Scientist: The target is a GNAT family N-acetyltransferase, with the sequence MEWIFKSFDELTNEELYAVLKLRFEVFVIEQECLEIDPDDKDQKCMHLILEDDGKIIGCARILPPNLSYDEPSIGRIVLDKTYRGKGLGREIVQKCIDFIHNIMKIQKIRISGQAYLLDFYKSFGFVVTKGPYFEDKIPHYQMLLS

The starting minibinder is DEIEKEFQKVLKEAFKKNKGNEEKLKKLFKFIVLYFLLDKKISTSKDEKEKEEAEKEKKALIKELKELKKKLDESQ

The predicted pose of the binder on its target:
Amino acid sequence: MEWIFKSFDELTNEELYAVLKLRFEVFVIEQECLEIDPDDKDQKCMHLILEDDGKIIGCARILPPNLSYDEPSIGRIVLDKTYRGKGLGREIVQKCIDFIHNIMKIQKIRISGQAYLLDFYKSFGFVVTKGPYFEDKIPHYQMLLS
Amino acid sequence: DEIEKEFQKVLKEAFKKNKGNEEKLKKLFKFIVLYFLLDKKISTSKDEKEKEEAEKEKKALIKELKELKKKLDESQ
């Protein structure tokens, strides 16, 4: 498996298509969430791509400071259905945290997480700062990692 | 820009109205791909005429999306 970090401009057209397709399949088709792609944030993000044997099977985006929050953030975390239950979701989040800490040199990370993932995010050291609030009837919490 | 906000609004309305209809949602997905590819061209091109044409194509994409949405709304 290969872990790849690319800015929006560095993504090939094929990589961009694959990321968008994976988001669509998981968020829109599987979860039936109203997805708001485009939200015009991706163009300013670093993108994490998880590749297995040439196939993109997971992705996330790292938002810079002052885009959604004063702090950098992580969002659009997706994993191919057939790759779940193997700890890869945890690795995606940890890789994003490590990038923010070690490459961007920023300690604090702020996220908006669905409530059912609250204990998952707490396990990284995130603490609730705001919520619950609802998006498409799904409860969310804002959380901070210091 | 107001054009980018209009695209997002129309697309969100179309997704909401067609929730659960995979075939119709896949047709709408094509517009997301085109939107991002045009944005990538605008941000990476070194040719000002190419960037201007891509901007023009984004405006046309909204019109095409509205036409598709209307057709999807008419089909049950």
């Amino acid at each position: 498996m290969e872990w790849i970090f690319k800015s929006f401009d560095e993504l090939t057209n094929e990589e961009l298509y694959a990321v968008l397709k994976l988001r669509f399949e998981v968020f829109v088709i599987e979860q039936e969430c109203l997805e708001i792609d485009p939200d015009d944030k991706d163009q300013k993000c670093m993108h994490l791509i998880l590749e297995d044997d040439g196939k993109i099977i997971g992705c996330a985006r790292i938002l810079p400071p002052n885009l959604s929050y004063d702090e950098p953030s992580i969002g659009r975390i997706v994993l191919d259905k057939t790759y779940r239950g193997k700890g890869l979701g945890r690795e995606i989040v940890q890789k994003c945290i490590d990038f923010i800490h070690n490459i961007m040199k920023i300690q604090k990370i702020r996220i908006s997480g669905q409530a059912y993932l609250l204990d998952f995010y707490k396990s990284f050291g995130f603490v609730v700062t705001k919520g619950p609030y609802f998006e498409d009837k799904i409860p969310h919490y804002q959380m901070l990692l210091s | 820009d107001e054009i980018e906000k209009e695209f997002q609004k129309v697309l969100k309305e179309a997704f909401k109205k067609n929730k659960g209809n995979e075939e119709k949602l896949k047709k709408l997905f094509k517009f997301i791909v085109l939107y991002f590819l045009l944005d990538k061209k605008i941000s990476t091109s070194k040719d000002e005429k190419e960037k201007e044409e891509a901007e023009k194509e984004k405006k046309a994409l909204i019109k095409e999306l509205k036409e598709l949405k209307k057709k999807l709304d008419e089909s049950q």

All structures and binding outcomes here are computed, with no experiments behind them.

The first trial changes the binder's phenylalanine 7 to methionine. Phe7, in helix 1, rests against target Pro38. How would you characterise the impact on the bound state?

Colleague: It is predicted to be strongly destabilised. Met7 makes no lasting contact with the target. A flat aromatic ring probably sits against proline better than a flexible chain does.

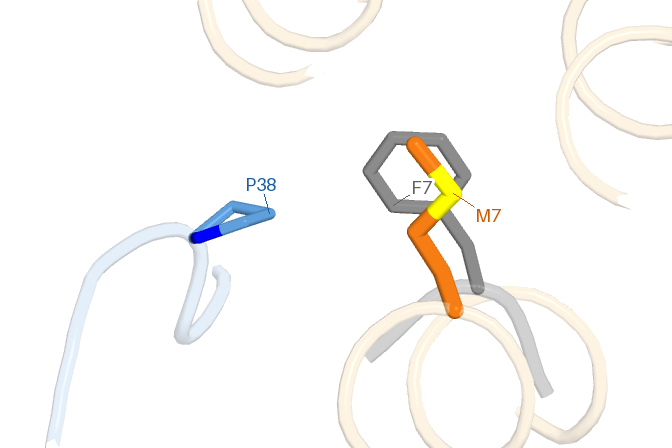
Phenylalanine 7 to methionine beside target Pro38, with the old side chain gray, the new one orange and target residues blue. In every panel, a dashed line is a polar contact in that particular model; the text follows the consensus of the predictions, so the two can differ.

Scientist: What's the likely effect of lysine 12 to alanine? This helix 1 lysine has no consistent target contact in the parent.

Colleague: Likely a loss in binding. Ala12 has no consistent contact either, so the contacts don't explain it.

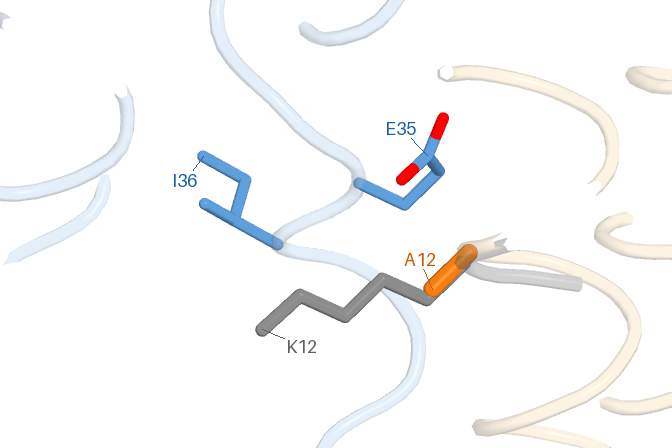
Lysine 12 to alanine, with target Glu35 and Ile36.

Scientist: In helix 2, Phe36 nestles among target Phe8, Leu16, Leu20, Pro38 and Asp42. Which direction does affinity move with phenylalanine 36 to methionine?

Colleague: Upward, in the prediction, and this variant becomes the parent. Met36 keeps all those neighbours except Leu16. With no partner gained, the benefit may lie in fit: a flexible hydrophobic chain can adapt to this largely nonpolar pocket more easily than a rigid ring.

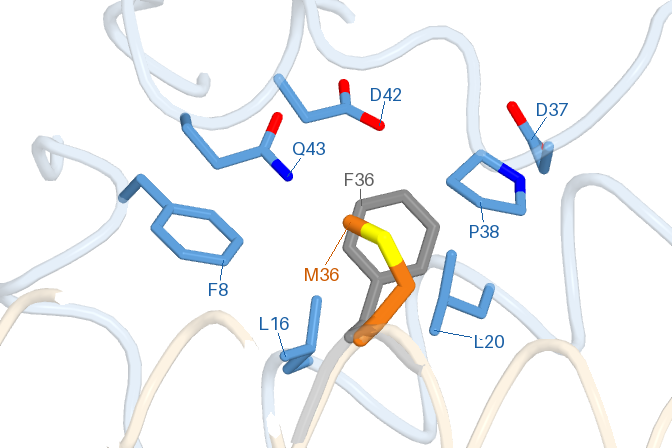
Phenylalanine 36 to methionine among target Phe8, Leu16, Leu20, Pro38 and Asp42.

Scientist: Phe15, in helix 1, touches target Phe24. If I drop phenylalanine 15 to arginine from the panel, am I missing a better binder?

Colleague: No, drop it; predicted binding declines sharply. The variant has no reliable docked position. Putting a charge against a hydrophobic patch is a plausible cause.

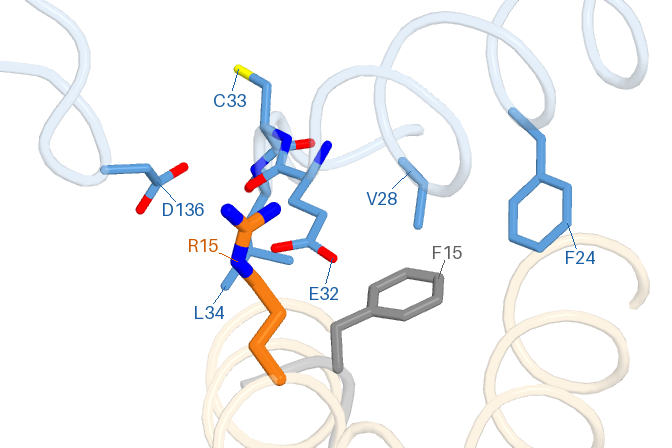
Phenylalanine 15 to arginine, overlaid on the parent's pose, near target Phe24, Val28 and Leu34.

Scientist: Gly20, in the loop between the binder's helices, just grazes target Glu32. True or false: the glycine 20 to alanine variant binds less tightly than the parent.

Colleague: True, it is predicted to bind far less tightly, and its placement becomes uncertain. So faint a contact hardly explains that. Glycine allows backbone angles that are costly for alanine, and the turn may need them.

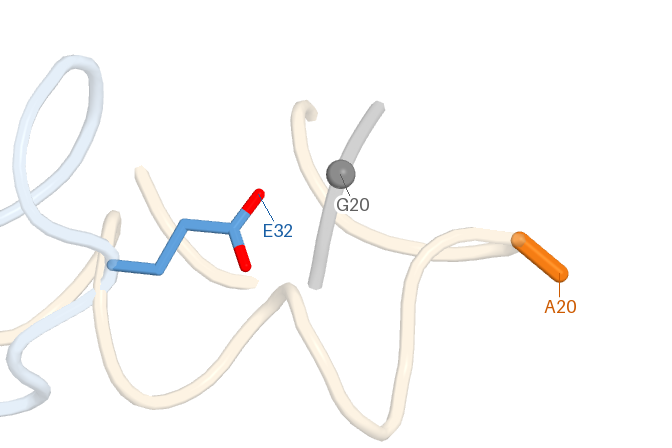
Glycine 20 to alanine, overlaid on the parent's pose, beside target Glu32.

Scientist: In the current parent, Lys12 lies against target Ile36. Were the binder to carry lysine 12 to leucine, how would it fare?

Colleague: Likely worse than the parent. Leu12 loses Ile36 and only brushes target Leu34, although binder Lys40 gains a hydrogen bond to target Asn13. Since alanine also does worse, lysine's length or its charge near this acidic target loop may matter.

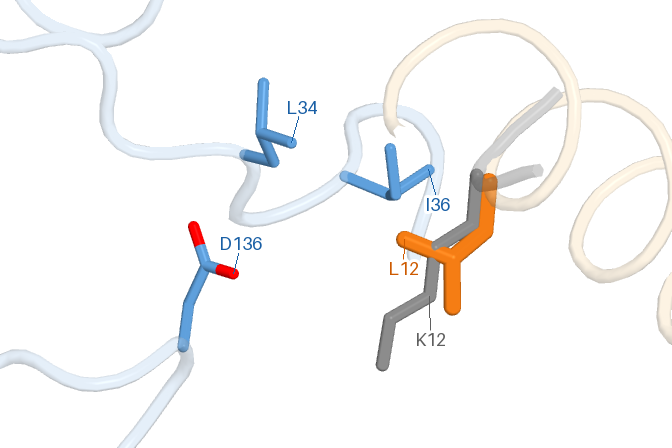
Lysine 12 to leucine, with target Leu34, Ile36 and Asp136.

Scientist: Val33, in helix 2, sits against target Tyr17. What does valine 33 to lysine do to the bound state?

Colleague: The modelled complex is severely destabilised, with no dependable arrangement. A small hydrophobic side chain suits the tyrosine ring, whereas lysine probably crowds the site and buries a charge.

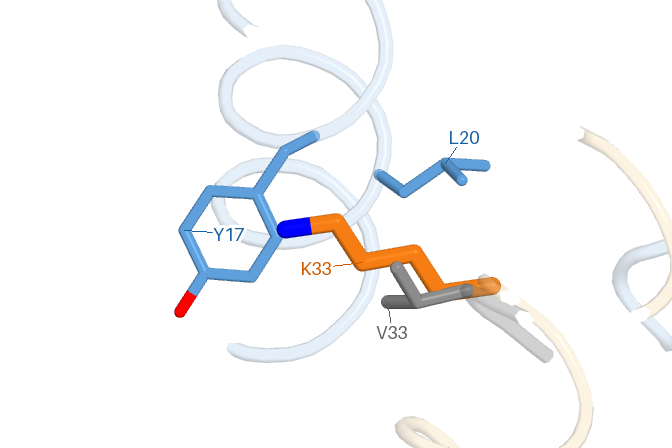
Valine 33 to lysine, overlaid on the parent's pose, near target Tyr17 and Leu20.

Scientist: Glu22, early in helix 2, contacts target Ile29. What's the likely effect of glutamate 22 to methionine?

Colleague: Likely a large loss in binding. Methionine looks like a natural partner for isoleucine, yet the binder can't be placed with confidence, so there are no new contacts to interpret.

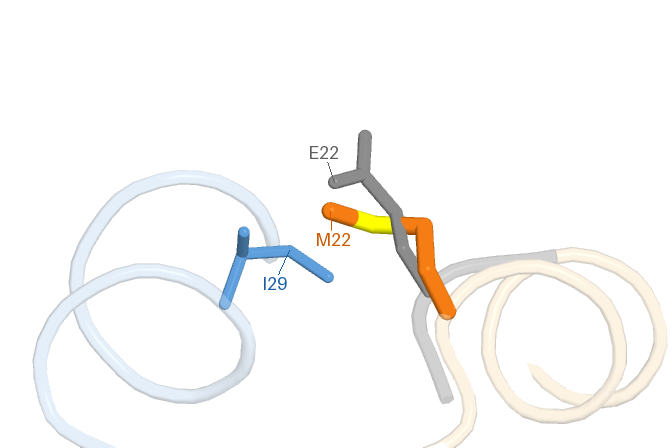
Glutamate 22 to methionine beside target Ile29.

Scientist: Lys40, in helix 2, runs along target Phe8, Leu11, Thr12 and Leu16, and hydrogen-bonds to the Leu11 backbone. Which way does affinity move with lysine 40 to tyrosine?

Colleague: Steeply downward, as modelled, and no convincing binding position emerges. Lysine offers a slender nonpolar stem with a hydrogen-bond donor at its tip. A bulky ring probably can't reproduce that geometry.

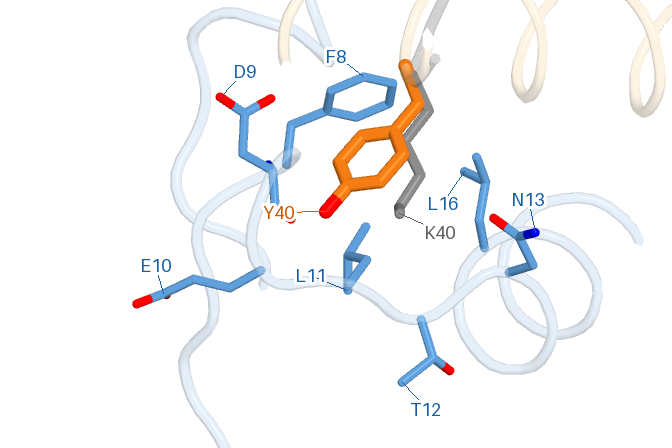
Lysine 40 to tyrosine, overlaid on the parent's pose, with target Phe8, Leu11, Thr12 and Leu16.

Scientist: Back to Glu22 and its contact with target Ile29. Would leaving out glutamate 22 to isoleucine mean missing a better binder?

Colleague: No, predicted binding falls a long way. Ile22 still touches Ile29, but binder Leu25 loses that residue and binder Lys26 loses target Phe24. With both hydrophobic replacements faring badly, I suspect glutamate helps position the start of helix 2, where a negative charge is generally stabilising.

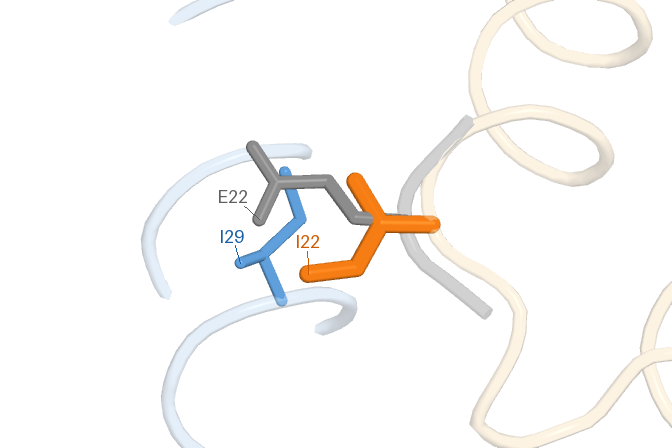
Glutamate 22 to isoleucine beside target Ile29.

Scientist: Lys16, in helix 1, leans on target Leu34. True or false: lysine 16 to asparagine weakens binding.

Colleague: False; predicted binding is roughly equal, and the parent stays. Asn16 still reaches Leu34, which suggests that neither lysine's charge nor its full length is needed here.

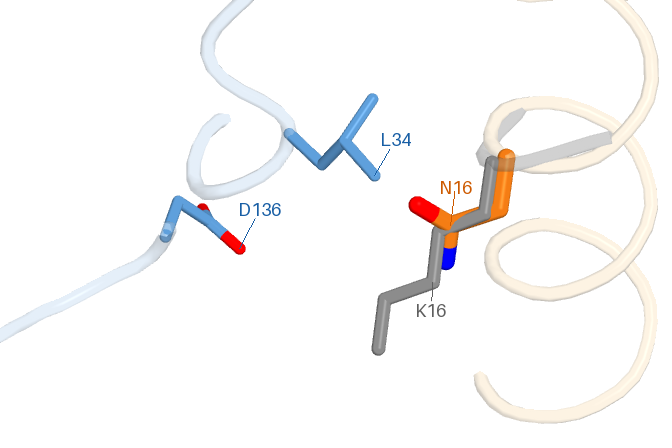
Lysine 16 to asparagine, with target Leu34 and Asp136.

Scientist: Returning to Phe15, which meets target Phe24, how would the binder fare with phenylalanine 15 to valine?

Colleague: Likely on par with the parent, so it isn't carried forward. Val15 trades Phe24 for target Val28 and Leu34. Helix 1 gains contacts with target Ile36, Asp39 and Asp40, while binder Gln8 loses its hydrogen bond to Asp40, and binder Leu25 and Lys26 lose target Ile29 and Phe24. These shifts may cancel out. Given the arginine result, hydrophobicity seems to matter more here than a ring.

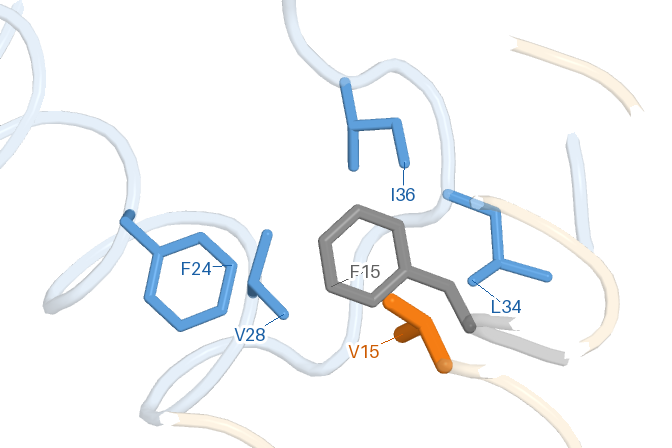
Phenylalanine 15 to valine among target Phe24, Val28, Leu34 and Ile36.

Scientist: Take Lys40 again, with its bond to the target's Leu11 backbone and its contacts with Phe8, Thr12 and Leu16. How does lysine 40 to glutamate affect the bound state?

Colleague: It is predicted to be greatly destabilised, leaving the docking unresolved. Glutamate can't donate a hydrogen bond, and it brings negative charge to an acidic surface. Like tyrosine, it probably lacks the reach and donor placement this site favors.

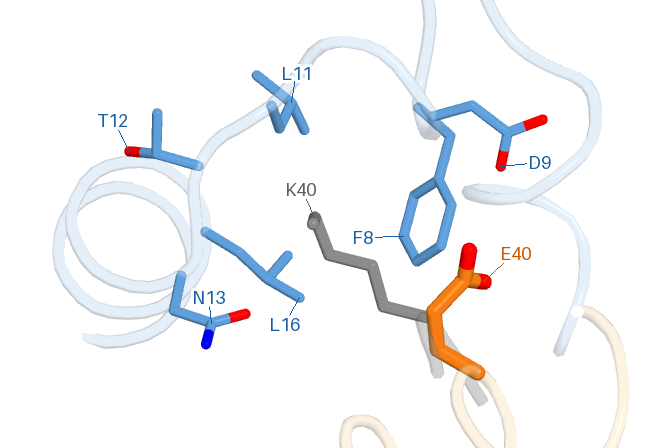
Lysine 40 to glutamate, overlaid on the parent's pose, with target Phe8, Asp9, Leu11 and Leu16.

Scientist: Glu4, early in helix 1, lies against target Asp40, which has the same charge. What's the likely effect of glutamate 4 to threonine?

Colleague: Likely a gain in binding, and this becomes the parent. Thr4 touches target Pro38, Asp39 and Asp40, and hydrogen-bonds to Asp40. Binder Gln8 and Tyr35 give up their bonds to that aspartate, while binder Asp1 forms one through its backbone, despite bringing a like charge close. Met36 also reaches target Leu16. Replacing a repelling carboxylate with a small hydroxyl donor probably accounts for the gain.

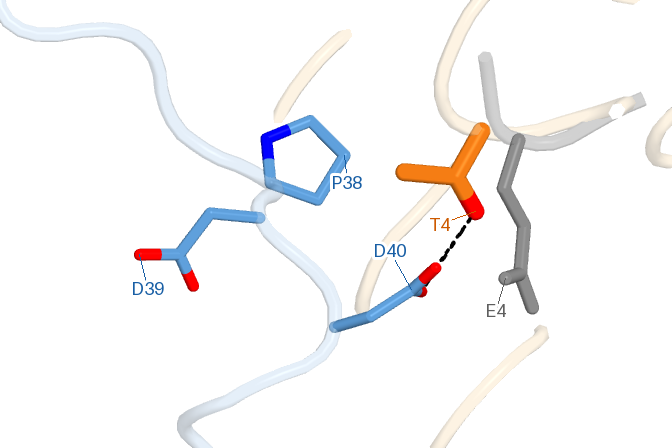
Glutamate 4 to threonine, with target Pro38, Asp39 and Asp40.

Scientist: Lys19, in the binder's loop, touches target Glu32. Where does affinity go with lysine 19 to isoleucine?

Colleague: Nowhere much; the predicted affinity stays put, and so does the parent. Ile19 keeps Glu32 and adds target Leu34. The extra nonpolar contact may offset the lost charge attraction, or neither may count for much.

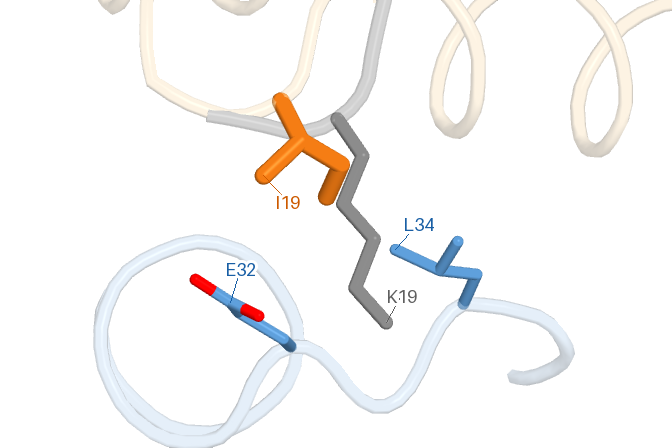
Lysine 19 to isoleucine, with target Glu32 and Leu34.

Scientist: Tyr35, in helix 2, rests on target Pro38. I'm tempted to drop tyrosine 35 to phenylalanine. Would I miss a better binder?

Colleague: No, it is expected to bind about the same, so the parent stands. Phe35 keeps Pro38, though binder Phe15 loses target Ile36. The hydroxyl seems dispensable, which fits its having no bond to target Asp40 in this parent.

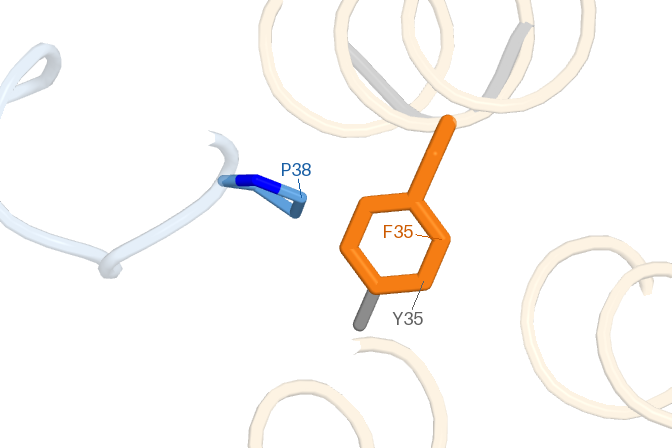
Tyrosine 35 to phenylalanine beside target Pro38.

Scientist: Which design comes out best overall?

Colleague: The one combining phenylalanine 36 to methionine with glutamate 4 to threonine. It is predicted to bind far better than the starting design, with a confidently modelled interface. Its sequence is DEITKEFQKVLKEAFKKNKGNEEKLKKLFKFIVLYMLLDKKISTSKDEKEKEEAEKEKKALIKELKELKKKLDESQ

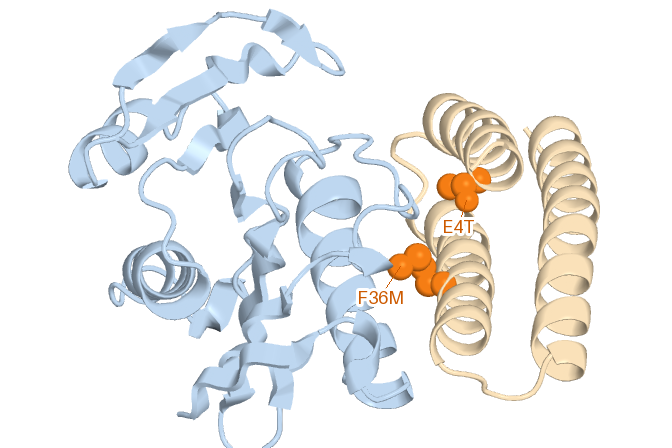
The final complex, with the target pale blue, the binder pale orange and the substituted side chains Thr4 and Met36 as orange spheres.

Scientist: So what does this target want from a binder?

Colleague: The predictions favor a hydrophobic centre with carefully placed hydrogen-bond donors around it. On binder helix 2, that means flexible Met36 in the pocket by target Phe8 and Leu20, small nonpolar Val33 against target Tyr17, and Lys40 reaching the target's Leu11 backbone. Binder Phe29 spans target Tyr17, Leu20, Lys21 and Phe24, though no trial tests it.

On helix 1, they favor Phe7's ring against target Pro38, a small neutral donor at position 4 facing target Asp40, lysine at 12, and a hydrophobic residue at 15. Binder positions 16, 19 and 35 tolerate the substitutions tried, without predicted gain.

They disfavor negative charge at binder positions 4 and 40, a bulky ring at 40, and long positive side chains at 15 and 33. Gly20 and Glu22, around the turn, are best left alone: even beside a hydrophobic target residue, a greasier side chain can be predicted to bind much worse.